# Binder mutations at the interface with a DUF3775 protein

The target is a DUF3775 domain-containing protein from Alphaproteobacteria.

Target sequence: MAVAESGTVDALGIDPDTGDVMMVIVDDLDWSDPMAHINALQAKIGAYLGFMNTGQLDEAMPEGAGRKRRIAIFQQYEPPGPMMQILDGLGEQLEAFDVAFGYGPLPEGYEQPA

Starting minibinder: QRNYLSDIMSEKTLRLAAEFLRLVKNGDDTSSIVKETNFKIVKIRPLDEEIKEEIKREFGLFFN

Predicted complex (target, then binder):
């Protein structure tokens, strides 16, 4: 379970175009329970920030030391508009602390690229 | 304000990340993606409660 497993970085890597660190959340939850869904995302984002701030990120990915950090949410289900507003607010707070943030659907064709 | 993936990832990087996640889900070999990106799955060591509270306070996770 990806987003519900807050103790795991679902993908940690280097963006080959910028050299910046990417921390990915796989969000496989639908929006039938929006409060629980937002709580799960916030817990996982918090865990990623702790991973970053305690030096675990640099330990796991030394080539990313000193690089910009980015949190990316790959969504299986599109959030309703009110939930997008909440996510955008979190993004503003993260950017103020120099952590870039973005969310969006998994690209179509990730199984079979066109 | 917009927080789309395309604002923080190039189209190429987005495709590489999606492919990595697909290969992991299927249990397939990820070595070609790892070579370009060093993508990996990492377990987070437990965080002290003081650190968790600092994160909540500093990053606005106080959505009480």
């Amino acid at each position: 379970m990806a987003v519900a497993e807050s103790g795991t970085v679902d993908a940690l890597g280097i963006d080959p175009d910028t050299g910046d660190v990417m921390m990915v959340i796989v969000d496989d939850l639908d929006w039938s329970d929006p409060m629980a869904h937002i709580n799960a995302l916030q817990a996982k984002i918090g865990a990623y920030l702790g991973f970053m701030n305690t030096g675990q990120l640099d330990e796991a990915m030394p080539e990313g030391a000193g690089r910009k950090r980015r949190i990316a949410i790959f969504q299986q289900y599109e959030p309703p508009g009110p939930m997008m507003q909440i996510l955008d607010g979190l993004g503003e707070q993260l950017e103020a602390f120099d952590v870039a943030f973005g969310y969006g659907p998994l690209p179509e064709g990730y199984e079979q690229p066109a | 304000q917009r927080n789309y993936l395309s604002d923080i990832m190039s189209e190429k990087t987005l495709r590489l990340a999606a492919e990595f996640l697909r290969l992991v889900k299927n249990g397939d070999d990820t070595s070609s993606i790892v070579k370009e990106t060093n993508f990996k799955i990492v377990k987070i060591r437990p965080l002290d409660e003081e650190i968790k509270e600092e994160i909540k306070r500093e990053f606005g996770l106080f959505f009480n």

All structures and outcomes here are computational predictions, and none has been confirmed by experiment.

## The binder's loops

Trial 1 makes R2P, I8V and N38K. Binder R2 has no lasting contact, I8 lies against target R70, A72, F101 and G102, and N38 meets target M61 and E63. The combination is expected to enhance affinity and becomes the running best. V8 settles against target A100, F101 and G102, while K38 keeps only M61. Both positions give up hydrogen bonds, so the contacts do not readily explain the gain.

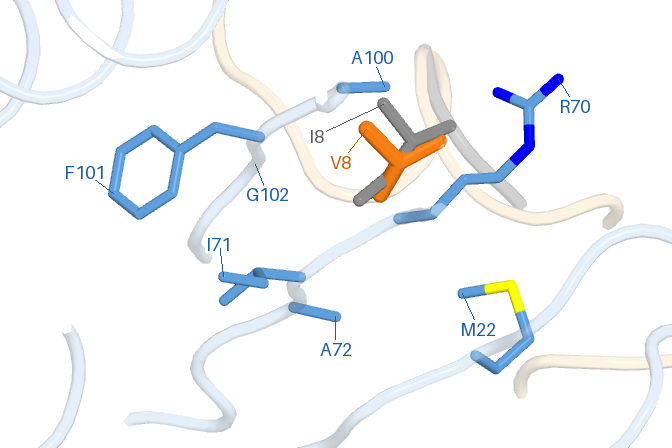
I8V near target R70, A100, F101 and G102, with the old side chain gray, the new one orange and target residues blue. Here and below, any dashes link polar atoms that lie close in one sampled model; the text counts only contacts that most of the models share.

Trial 2 combines R45M, E58T and F62M. Binder R45 forms a salt bridge with target E59, E58 grazes target F97, and F62 rests on target Q42. Predicted affinity is essentially unchanged, and the running best stays. M62 shifts to target N39 and T58 contacts F97. M45 loses the salt bridge, which may be dispensable or compensated for.

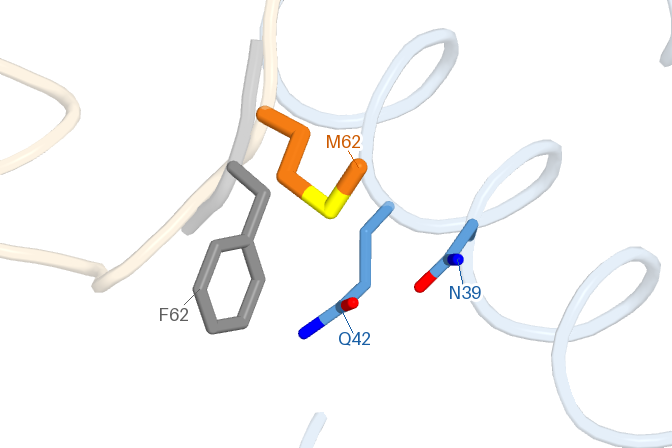
F62M beside target N39 and Q42.

Trial 3 tries Y4F, L16Q and R45I. Binder Y4 brushes target G102 and Y103, L16 brushes target P16, and R45 engages target Q56 and E59. The set is computed to be unfavorable and is dropped. The salt bridge goes, as do hydrogen bonds from binder S10 and T13 to target D17 and D15. Since trial 2 tolerates losing the bridge, those bonds may matter more.

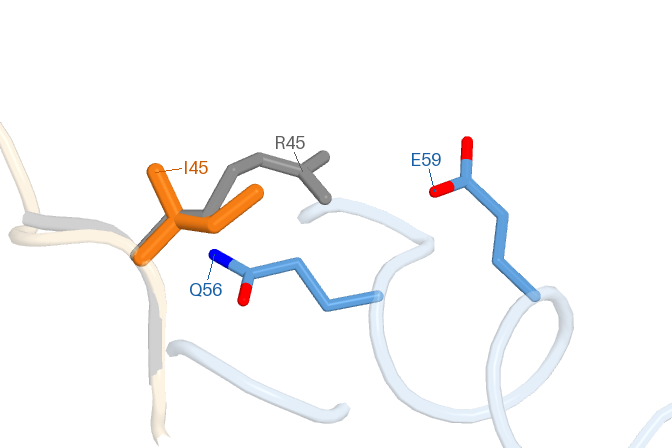
R45I beside target Q56 and E59.

Trial 4 introduces K12R, L14I and I44L. Binder K12 skims target P16 and D17, L14 touches target F74 and P107, and I44 nestles among target G7, V9, A47, Y48 and F51. These mutations are expected to hurt and are discarded. R12 gains a salt bridge to target D17, but I14 loses P107 and L44 loses Y48. Leucine and isoleucine differ only in branching, so shape may be responsible.

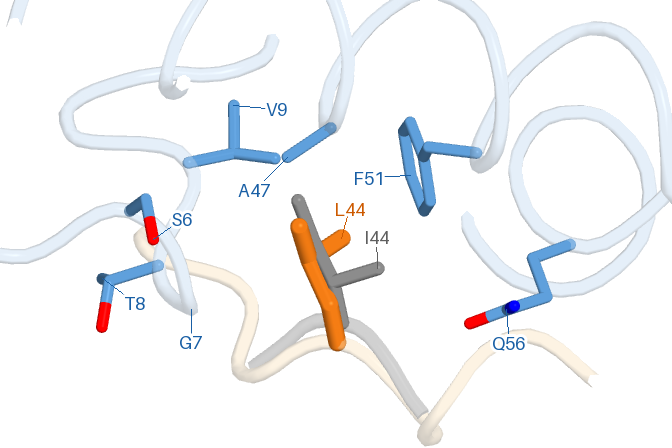
I44L among target G7, V9, A47 and F51.

Trial 5 makes R45W, I55V and E58L. Binder R45 pairs with target E59, while in the second helix I55 contacts target L49 and E58 grazes target F97. The changes are expected to reduce affinity and are not kept. V55 adds target G46, but W45 loses the salt bridge and L58 has no stable partner. No single cause stands out.

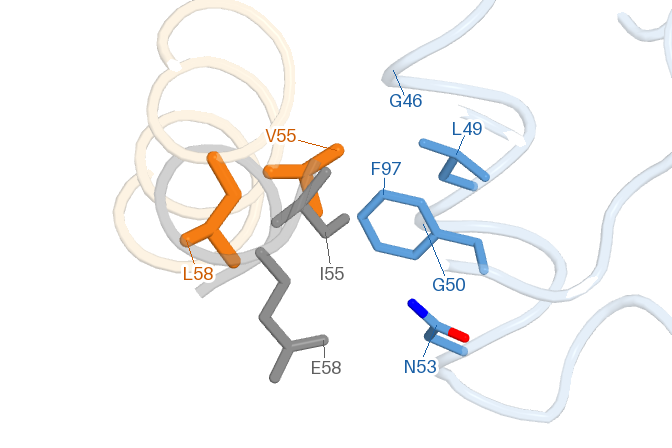
I55V and E58L near target G46, L49 and F97.

## The strand and its flanking contacts

Trial 6 tests V8I, K12S and R22A. Binder V8 lies along target A100 to G102, K12 skims target P16 and D17, and R22 covers target G109 and Y110. The result is computed to be unfavorable, leaving the running best in place. I8 recovers its backbone hydrogen bond to target R70, but A22 loses G109 and binder L14 loses target P107. Looser packing along the first helix is one possible cause.

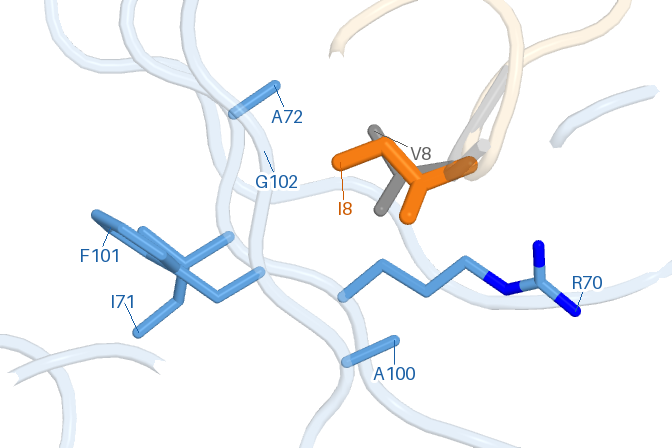
V8I near target R70, A72, F101 and G102.

Trial 7 brings V8D, K40I and F62Y. Binder V8 contacts target A100 to G102, the strand residue K40 hydrogen-bonds to target L12 and A60, and F62 touches target Q42. The trio is expected to hurt and is set aside. Y62 gains a backbone bond to target A43, I40 loses A60, and D8 trades its packing for a salt bridge with target R70. Charge may substitute poorly for nonpolar contact here.

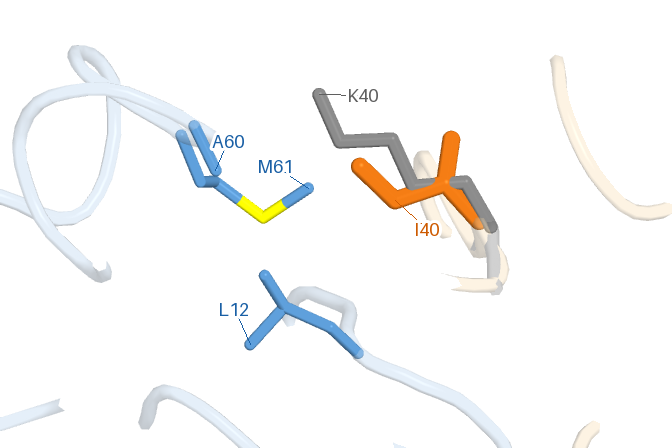
K40I beside target L12, A60 and M61.

Trial 8 makes L5V, E36W and I44H. Binder L5 touches target A72, F74, Y103 and G104, E36 meets target P16, and I44 fills the pocket around target V9 and F51. The set is expected to reduce affinity sharply and is rejected. V5 loses A72, and H44 bonds to the backbone of target S6 but loses V9, A47 and Y48. A polar ring probably suits this hydrophobic pocket poorly.

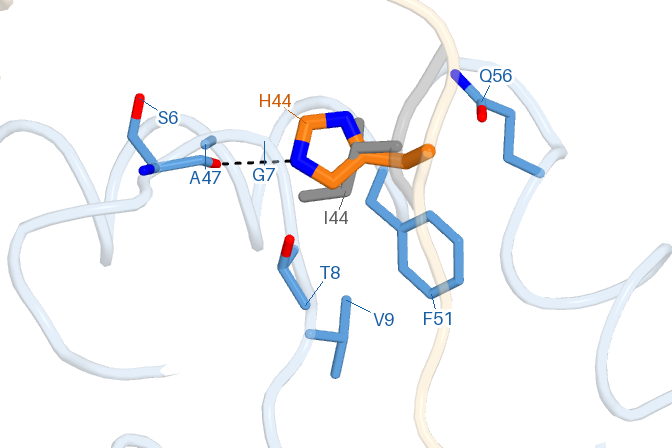
I44H among target S6, G7, V9 and F51.

Trial 9 tries A17I, E36V and I44M. Binder A17 touches target F74, E36 touches target P16, and I44 occupies the same pocket. The computed effect is neutral, so the running best stands. I17 adds target M22 and V24, and M44 retains all of isoleucine's partners. Unlike leucine and histidine, it still reaches target Y48, suggesting that full pocket coverage matters.

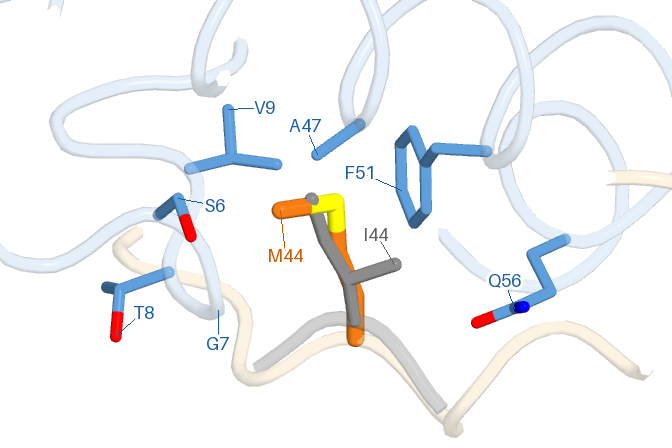
I44M among target T8, V9, A47 and F51.

## The helices and the C-terminal tail

Trial 10 combines D7K, F20Y and F62I. Binder D7 grazes target R70, F20 contacts target A11, and F62 contacts target Q42. The mutations are computed to be favorable and join the running best. Y20 keeps A11, and backbone hydrogen bonds form from binder Y4, V8 and I62 to target Y103, R70 and A43, respectively. Better seating of both ends may explain the gain.

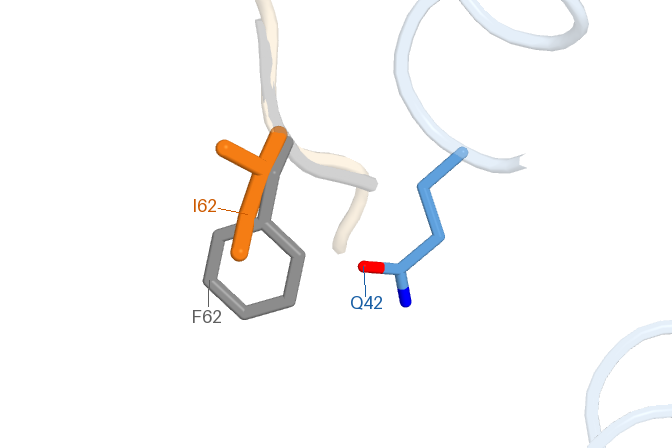
F62I beside target Q42.

Trial 11 introduces K7L, L21A and F59H. Binder K7 skims target R70, L21 sits on target V24, V26 and F74, and F59 lies against target L49 and F97. The changes are expected to hurt greatly and are discarded. No reliable bound arrangement is predicted, so new contacts cannot be read. Weakening hydrophobic anchors in both helices at once is a plausible cause.

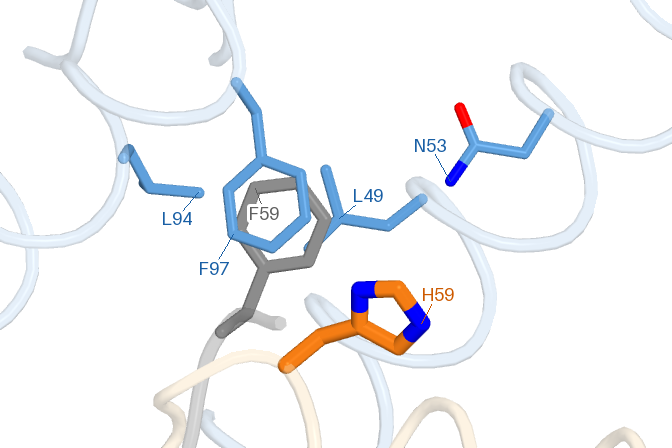
F59H near target L49, L94 and F97.

Trial 12 tests M9E, R15H and V42M. Binder M9 rests on target M22 and F74, R15 has no regular partner, and V42 packs against target L12, F51 and A60. This variant is expected to reduce affinity and is dropped. M42 keeps its contacts, whereas E9 leaves its hydrophobic patch and only brushes target R70. That loss is the likelier cost.

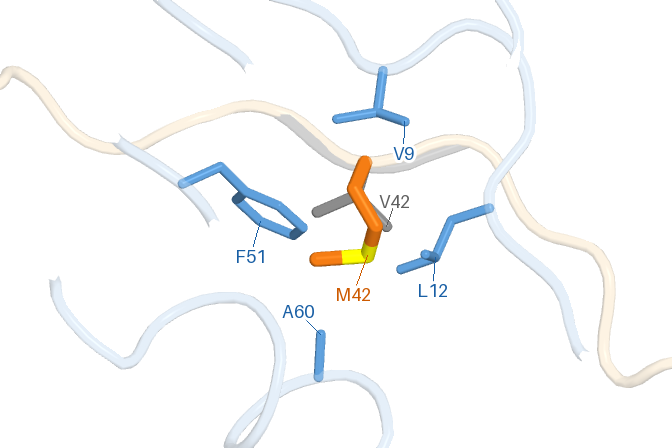
V42M among target V9, L12, F51 and A60.

Trial 13 makes I41T, F59Y and I62K. Binder I41 lightly touches target M1 and T8 to D10, F59 lies against target L49 and F97, and I62 bonds through its backbone to target A43. Together they are expected to help, giving a new running best. T41 hydrogen-bonds to the D10 backbone, and the K62 backbone to target Q42. Y59 adds target L94 and a hydrogen bond to target N53. Adding polar bonds while preserving aromatic packing probably contributes, though no mutation is tested alone.

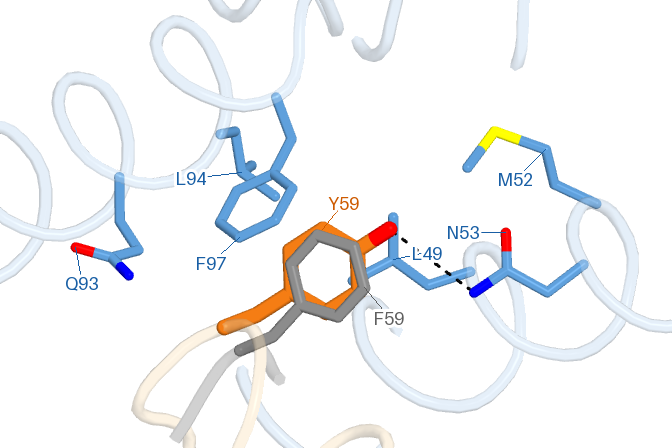
F59Y among target L49, N53, L94 and F97.

Trial 14 tries A18V, E58A and K62N. Binder A18 touches target P107, G109 and Y110, E58 meets target Q93 and F97, and K62 bonds to target Q42. Predicted affinity holds level, and the running best is retained. V18 exchanges G109 and Y110 for target F74, and A58 only skims F97. N62 keeps the Q42 bond, presumably because it uses the backbone.

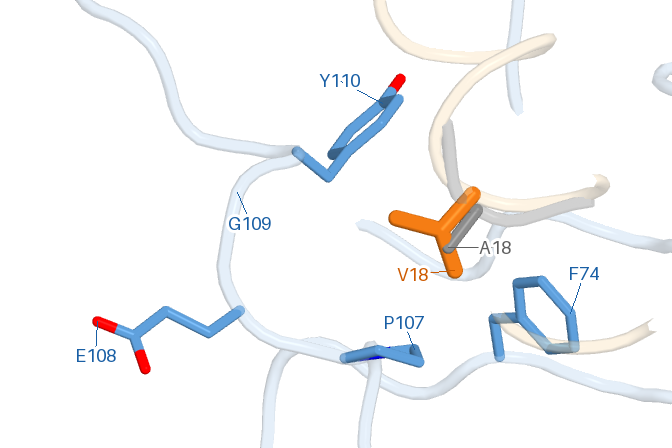
A18V near target F74, P107, G109 and Y110.

Trial 15 brings A18N, L21M and F63M. Binder A18 faces the target's P107 loop, L21 contacts target D10, A11, V24, V26, F74 and Y110, and F63 covers target Q42 and A43. The set is computed to be unfavorable and is not adopted. N18 hydrogen-bonds to target E108 and M63 moves to target G46. Binder N18, M21 and R22 all lack the earlier Y110 contact, which may outweigh the new bond.

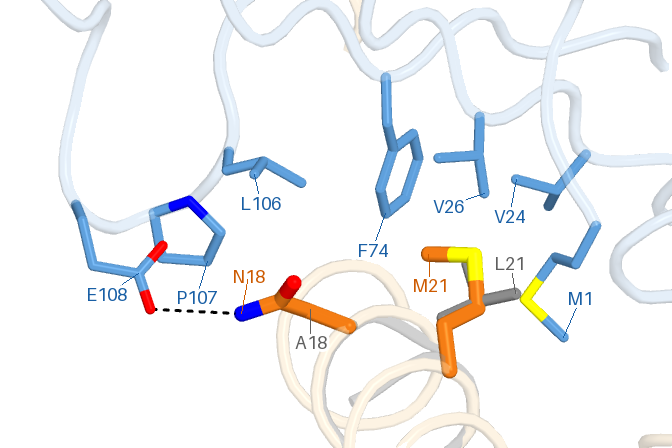
L21M and A18N near target V24, V26, F74, P107 and E108.

Trial 16 combines L21Y, I55V and K62Y. Binder L21 occupies the patch around target V26 and F74, I55 touches target G46 and L49, and K62 bonds to target Q42. The mutations are expected to reduce affinity substantially and are rejected. V55 keeps its partners, but Y62 loses its hydrogen bond and Y21 retains only V26. Tyrosine is probably too bulky for leucine's site.

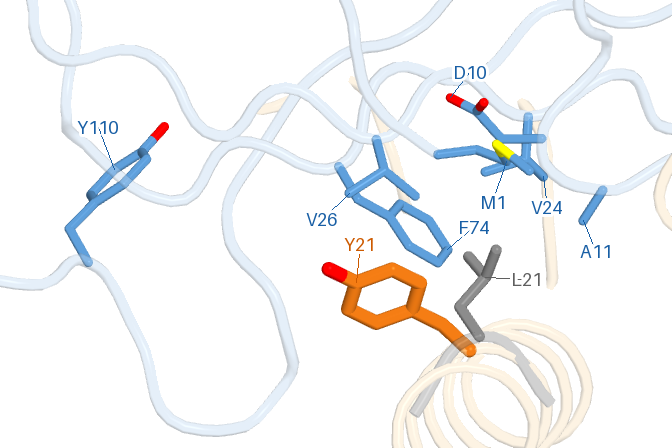
L21Y near target A11, V24, V26, F74 and Y110.

## The whole interface

The best design comes from trial 13 and carries R2P, D7K, I8V, F20Y, N38K, I41T, F59Y and F62K. Together these are expected to enhance affinity greatly over the start.

Final sequence: QPNYLSKVMSEKTLRLAAEYLRLVKNGDDTSSIVKETKFKTVKIRPLDEEIKEEIKREYGLKFN

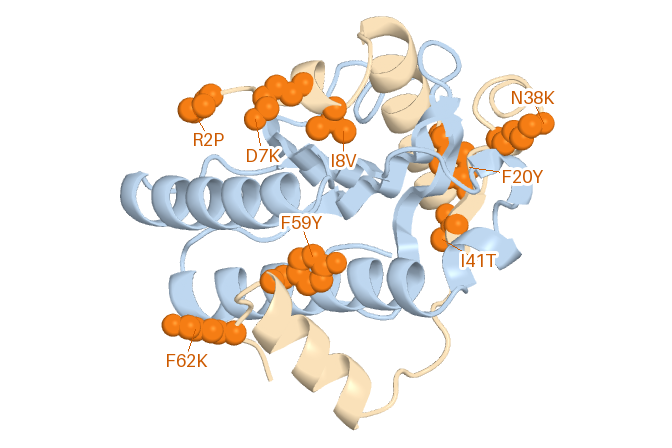
The final complex, with the target pale blue, the binder pale orange and side chains that differ from the start as orange spheres.

The predictions favor closely fitting hydrophobic anchors, although grouped mutations make each preference an inference. Binder L21 suits the patch of target V24, V26 and F74, with binder L5, M9 and L14 also gathered on F74 and V8 nearby. Binder position 44 favors isoleucine or methionine, and position 59 an aromatic ring, with tyrosine also reaching target N53.

The favored design also keeps backbone pairing from binder T37, K40, V42 and I44, and hydrogen bonds from binder S10, T13 and T41 to target aspartates. Binder position 62 accepts varied side chains, though tyrosine appears only in unfavorable sets, as does I55V. The predictions argue against acidic residues at binder positions 8 and 9, histidine at 44 or 59, and shrinking or enlarging L21.